Side-chain swaps in a nanobody against a Thermoproteus secretion protein

The target is a predicted component of a Type II/IV secretion system from Thermoproteus, possibly a single domain of it.

Target sequence: MILYGSPEEIRGALEDEAAKLMSLKGKDPHLDKYIDNKLKVLKECFNKLKNIHSNYIQIIAISSCDIIELGQ

Starting nanobody, numbered sequentially along the chain: QVQLQESGGGLVQAGGSLRLSCTTSGFSSSSYNMSWFRQAPGEEREFVGAILVSNGRTYYADSVKGRFTISRDNAKNTFYLQMNSLKTEDTAVYYCAATDVSRGLFYEYQYWGQGTQVTVSS

Structure prediction before any mutation:
């Protein structure tokens, strides 16, 4: 899924995804480990957004945090 | 200094209701994502639910969905956990936790309350 927006708007989408993942924890230790790995990727993505000065960006996939700056 | 204080815990019969409060001081609750966790003796801490500051959306663990409701009152710097249709498996110490959205630690909880005991008797 491709997302467009400001870094702040994309950060909000990351927070929504992290909260959704947290709501799924506690059922299965193997799923929980997978969820923890996904949360780590989301944290890395959140940190990348701090270094972006463009007002408009595209993220190609939240799960891999492929970001393209579009502030041209 | 940032502090979180839970209140409202106690003993309740199964099928009953209880409302927990988490009052914040040293920061505005409107600047933080707020979450509830619980921990029963000998078990790992379990996510109960959260309310996000960016959009006001709430998320719940499947075990409590439909029974528990999170809300906040920014004027009182307080957020709430309304627990309905309580079951004995809901017995635990309940903690509120906060994530400072300005620091970028959106899932790492930097501040925790000391907990409030909820005991559901059959």
């Amino acid at each position: 899924m491709i997302l467009y927006g400001s870094p702040e708007e994309i950060r909000g989408a990351l927070e929504d995804e992290a909260a959704k993942l947290m709501s799924l924890k506690g059922k299965d230790p193997h799923l929980d480990k997978y969820i923890d790995n996904k949360l780590k990727v989301l944290k890395e993505c959140f940190n990348k957004l701090k270094n972006i000065h463009s007002n408009y960006i595209q993220i190609i996939a939240i799960s891999s945090c492929d970001i393209i700056e579009l502030g041209q | 200094q940032v502090q979180l204080q839970e209140s409202g815990g106690g003993l309740v019969q199964a099928g009953g209701s209880l409302r927990l409060s988490c009052t914040t001081s040293g920061f505005s609750s409107s600047s933080y994502n707020m979450s509830w966790f619980r921990q029963a003796p000998g078990e790992e801490r379990e996510f109960v639910g959260a309310i996000l500051v960016s959009n006001g959306r709430t998320y719940y663990a499947d075990s409590v969905k439909g029974r528990f409701t999170i809300s906040r009152d920014n004027a009182k710097n307080t957020f709430y956990l309304q627990m309905n249709s309580l079951k004995t498996e809901d017995t635990a110490v309940y903690y509120c936790a906060a994530t400072d959205v300005s620091r970028g630690l959106f899932y790492e909880y930097q501040y925790w309350g000391q907990g409030t005991q909820v005991t559901v008797s059959s």

All structures and binding effects here are model predictions, and experiments might show something different.

The first mutant combines S54R in the binder's CDR2 with L105Y in CDR3. S54 only grazes target G12 and E15, as L105 does target K43 and F46. All told, the mutant is predicted to bind about as well as the starting sequence, which remains the working design. R54 hydrogen-bonds to the backbone of target G12 and forms a salt bridge with D16, Y105 stays peripheral, and binder Y107 reaches target M22. These added contacts bring no evident benefit.

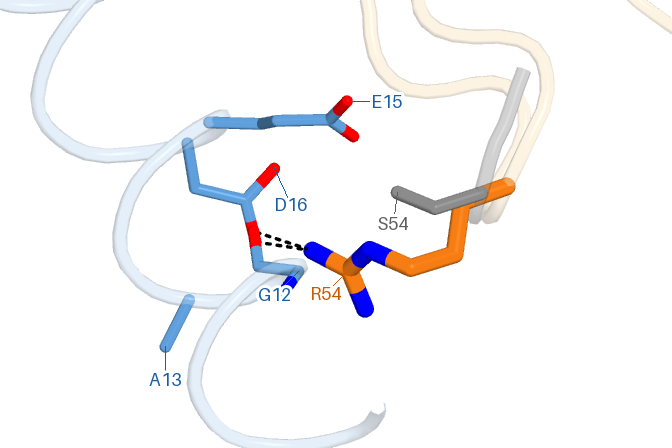
S54R near target G12, E15 and D16, with the old side chain gray, the new one orange and target residues blue. Only one of the repeated predictions is pictured each time, with dashes for its possible hydrogen bonds; the description keeps to bonds found in a majority of the models.

Y107F removes the hydroxyl from a CDR3 tyrosine lying against target L39 and K43. The mutant shows essentially unchanged predicted binding and is not kept. The phenylalanine retains those neighbours and adds target A18 and L42, so the hydroxyl seems dispensable and the extra packing of little value.

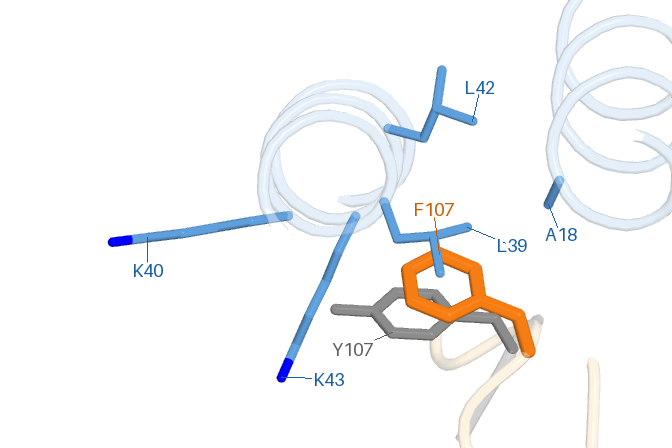
Y107F among target A18, L39, L42 and K43.

L105H puts a polar ring in place of the leucine that skims target K43 and F46. The swap is expected to leave the binder less able to bind, and it is dropped. The histidine only brushes target F46, and such marginal contacts do not explain the loss.

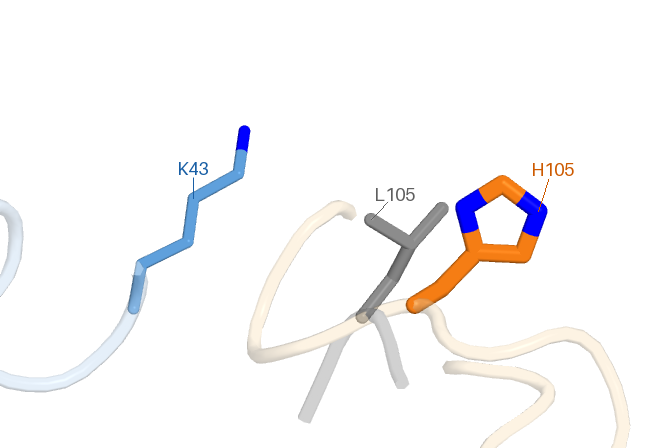
L105H beside target K43.

E108Y replaces a CDR3 glutamate that rests against target K43 and forms a salt bridge with it. Following this swap, the binder is predicted to bind less tightly, so E108 stays. The tyrosine still touches the lysine but cannot pair with its charge, which suggests that the acid is what matters here.

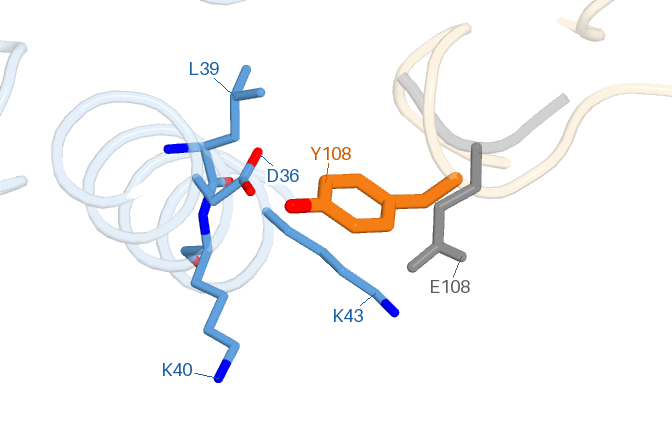
E108Y with target D36, L39, K40 and K43.

F106R alters a CDR3 phenylalanine seated among the target's helical residues L14, E15, A18, L42, K43 and F46. All told, the mutant is computed to bind far more weakly and is discarded. It cannot be placed reliably on the target, so its contacts are unknown. A charged side chain is probably ill suited to this largely hydrophobic pocket.

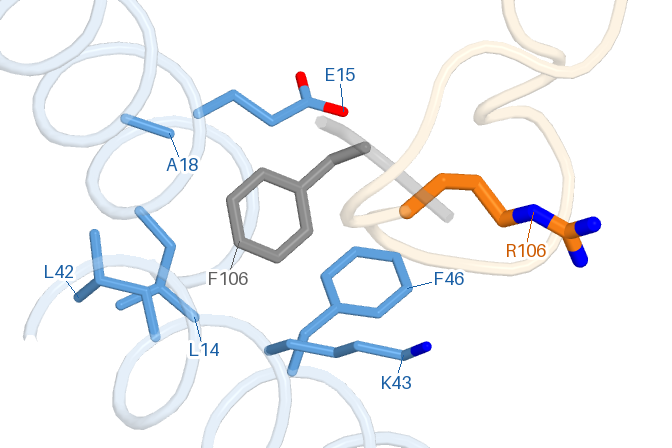
F106R laid onto the earlier design's pose, with target L14, A18, L42 and F46.

Y107G removes the binder side chain that leans on target L39 and K43. The mutant shows improved predicted binding and becomes the working design. The glycine itself hardly meets target M22, but the loop around it gains backbone hydrogen bonds, from S102 to target K50 and from L105 to target E15. L105 also settles against target M22, while binder F37 loses its packing there and E108 its packing on target K43. Removing the ring plausibly frees CDR3 to seat its backbone better.

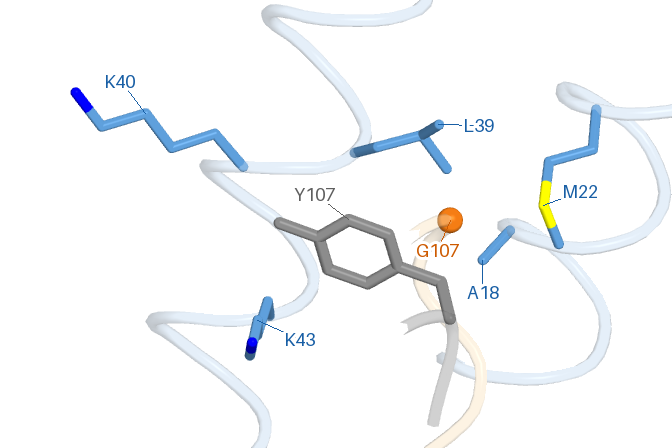
Y107G with target A18, M22, L39 and K43.

The next mutant pairs Y59R with R103V. In CDR2, Y59 hydrogen-bonds to target D16 and lies across D16, A19 and K20, whereas R103 in CDR3 only skirts target K43, F46 and K50. The pair is expected to leave the binder far less able to bind and is set aside. R59 loses the hydrogen bond and the contact with target K20, binder N55 lets go of target D16, and V103 remains marginal. Disruption around that aspartate is a likely cause, although the swaps are not tested separately.

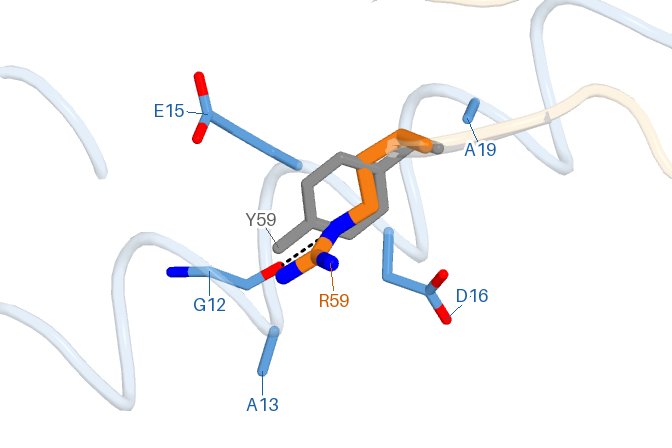
Y59R near target E15, D16 and A19, with the old binder laid onto the new pose.

S54R is now made alone, at the serine that lightly touches target G12 and E15. Following the swap, the binder is predicted to bind about as tightly as the working design, which is retained. The arginine forms salt bridges with target E15 and D16 and a hydrogen bond to the G12 backbone. Binder L52 and Y59 lose their packing against target D16, however, perhaps cancelling the gain.

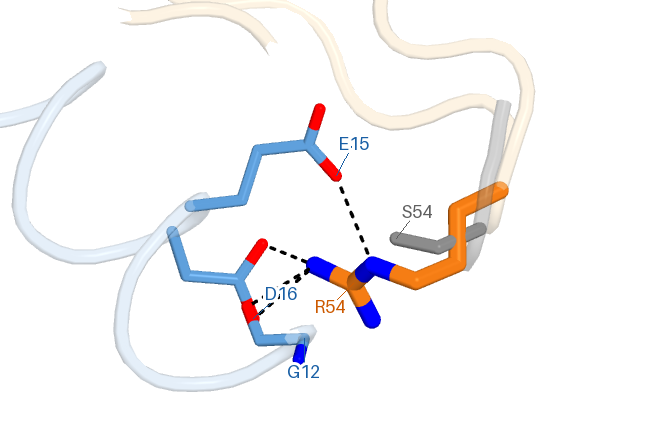
S54R with target G12, E15 and D16.

N33K lengthens and charges a CDR1 residue that hydrogen-bonds to target E15. All told, the mutant is modelled as binding far more weakly, and N33 stays. No dependable bound structure emerges. Although lysine complements glutamate in charge, this position may only have room for a short polar group.

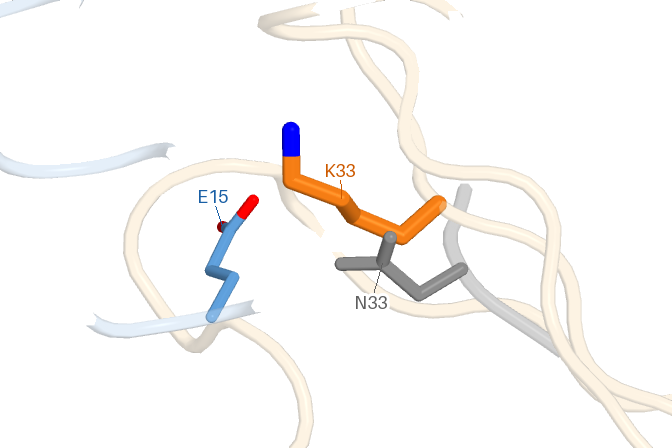
N33K beside target E15.

Y59D and F106I together replace the binder ring spanning target D16, A19 and K20 and the one in the pocket lined by target L14, L42 and F46. The mutant shows reduced predicted binding and is not carried forward. D59 makes no hydrogen bond to the like-charged target D16, and I106 lies against target A18, A19 and M22 instead of filling the pocket. Binder N33 and L105 also lose their hydrogen bonds to target E15. Either swap could be responsible, and new packing elsewhere apparently fails to compensate.

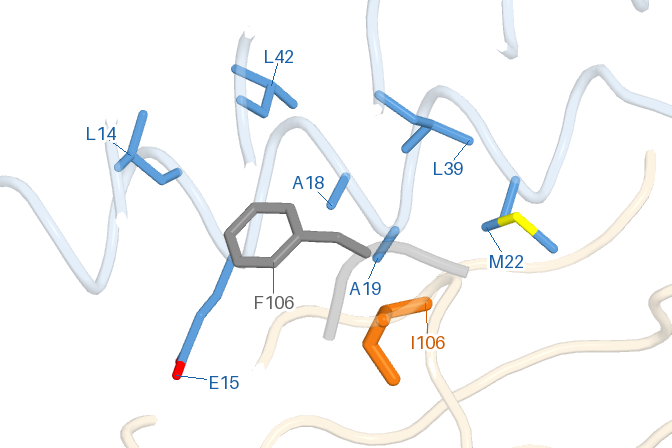
F106I with target L14, A18, A19, M22 and L42.

L52R introduces a positive charge where a CDR2 leucine rests on target E15 and D16. The swap is expected to leave the binder much less able to bind, so the leucine is kept. R52 forms salt bridges with both acids, but binder N33 and N55 lose their hydrogen bonds to them. Binder Y59 also leaves target K20, and binder E44 approaches the like-charged target D32. The arginine seems to displace more than it supplies.

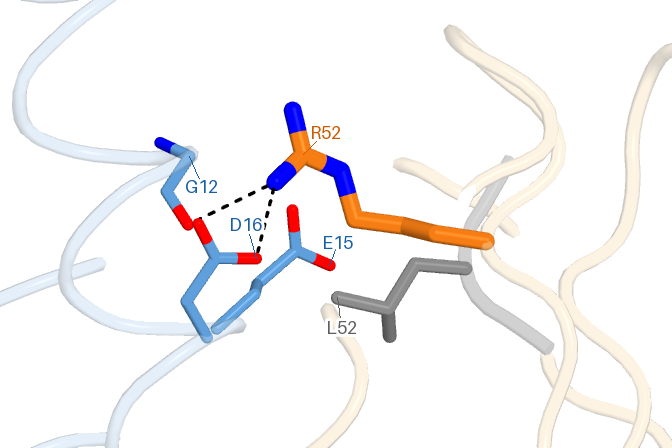
L52R with target G12, E15 and D16.

L52H and Y59H change that same leucine on target E15 and D16, along with the tyrosine on target D16, A19 and K20. Following these swaps, the binder is predicted to bind far less tightly, and neither is kept. H59 preserves the hydrogen bond to target D16 but misses K20, while H52 touches only target E15. Binder N55 loses its bond to target D16, and L105 parts from target M22. Poorer packing along the helix may be the cause, though neither histidine can be singled out.

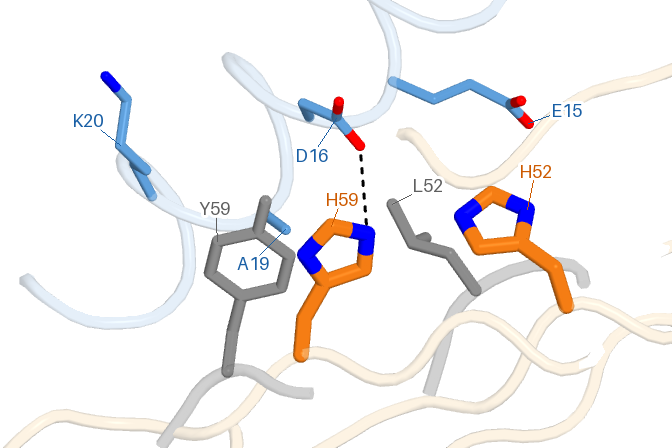
Y59H and L52H with target E15, D16, A19 and K20.

S54R is next combined with N55S. In the working design, S54 grazes target G12 and E15, and N55 hydrogen-bonds to target D16. All told, this mutant is predicted to bind more strongly, and both swaps join the working design. S55 keeps the hydrogen bond, while R54 forms salt bridges with target E8 and E15 and lies against R11, G12 and F46, despite the like charge of R11. Since S54R alone makes little difference, the smaller neighbour may let the arginine find a better position, but N55S could also help by itself.

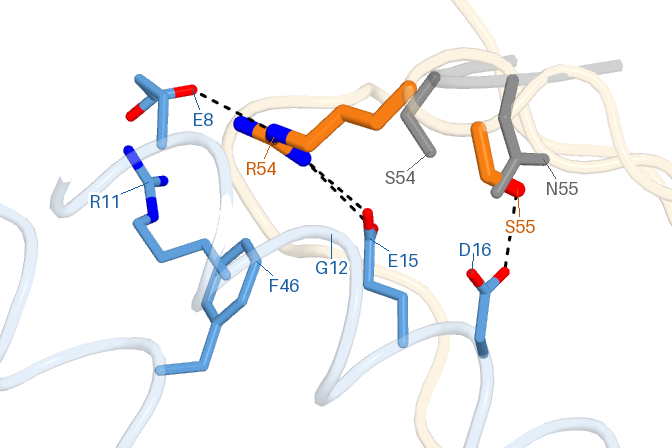
S54R and N55S with target E8, R11, E15, D16 and F46.

S102T adds a methyl group to the CDR3 residue that makes a backbone hydrogen bond with target K50. The mutant shows about the same predicted binding, and the serine stays. The bond persists, as is reasonable for a contact that does not rely on the side chain.

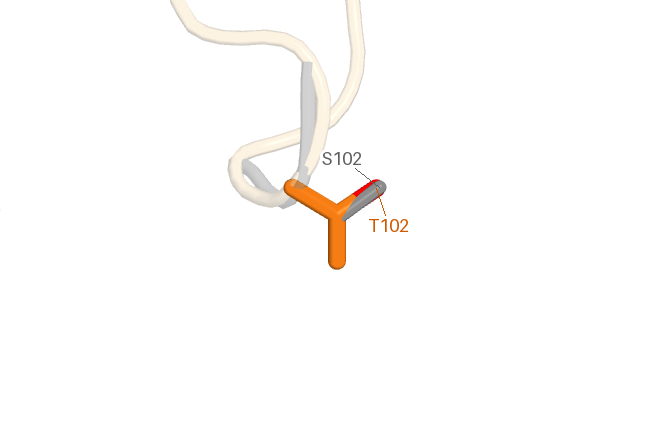
S102T, with no target residue near enough to be drawn.

L105Y is made on its own, at a leucine that now touches target A19 and M22 and hydrogen-bonds through its backbone to E15. The swap is expected to leave the binder better able to bind, and it enters the working design. The tyrosine keeps the backbone bond and lies against target E15 and A19. The same swap is peripheral in the first mutant, so the loop's rearrangement after Y107G may be what gives the broad ring a surface to cover.

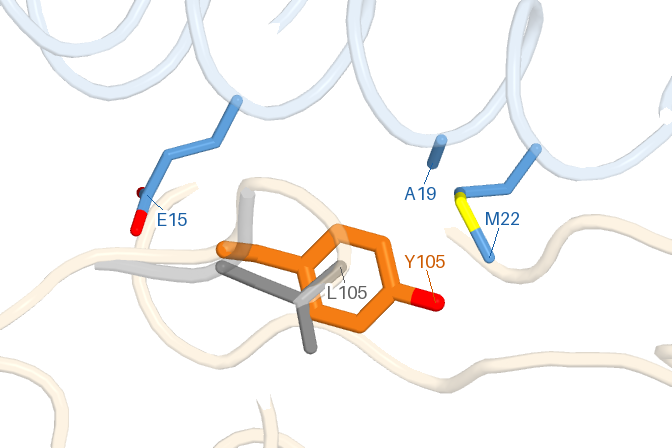
L105Y with target E15, A19 and M22.

R54G and S102R remove the arginine paired with target E8 and E15 and place another at the serine bonded to target K50. Following these swaps, the binder is predicted to bind less tightly, and the working design stands. G54 makes no lasting contact, binder L52 loses its packing on target D16, and R102 simply keeps the backbone bond. Loss of the R54 contacts is the likelier cause, though a cost from R102 cannot be excluded.

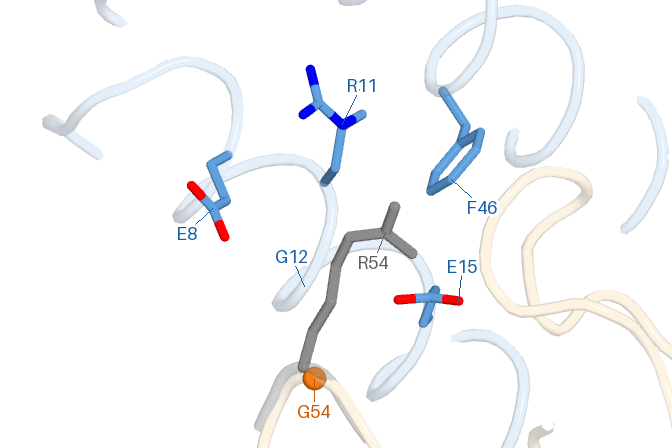
R54G with target E8, R11, G12, E15 and F46.

The best design overall carries S54R, N55S, L105Y and Y107G. It is predicted to bind far better than the starting nanobody, and its interface is modelled with confidence.

Final sequence: QVQLQESGGGLVQAGGSLRLSCTTSGFSSSSYNMSWFRQAPGEEREFVGAILVRSGRTYYADSVKGRFTISRDNAKNTFYLQMNSLKTEDTAVYYCAATDVSRGYFGEYQYWGQGTQVTVSS

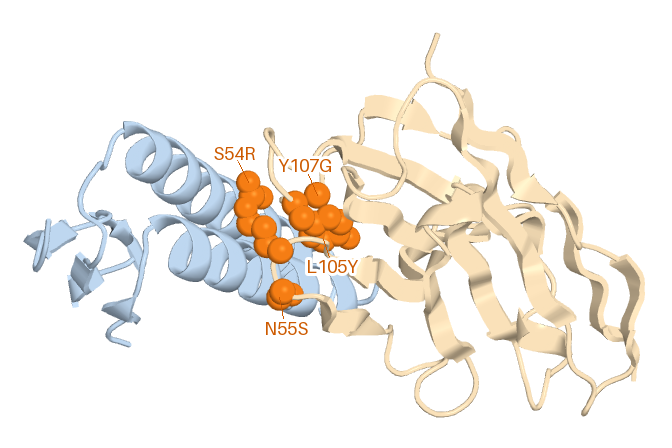
The final complex, with the target pale blue, the binder pale orange and the side chains that differ from the start as orange spheres.

The predictions favor a binder that fills the target's hydrophobic pocket at L14, A18, L42 and F46 with a phenylalanine at position 106, and that meets the neighbouring acids with well-placed polar groups. Binder N33 serves target E15, while S55, R57 and Y59 serve target D16, with L52 and the Y59 ring covering the helix. An arginine at 54, alongside serine at 55, reaches target E8 and E15. In CDR3, the predictions prefer glycine at 107, tyrosine at 105 in that setting, and an acid at 108 opposite target K43, while 102 accepts serine or threonine. Framework F37 and F47 on target M22, and D62 opposite target K27, complete the interface but are untested.

The predictions disfavor long positive side chains at binder positions 33, 52 and 106, even with target acids nearby, and every combination tried that replaces Y59. A new salt bridge on this surface appears worthwhile only when the existing hydrogen bonds and packing around target E15 and D16 survive.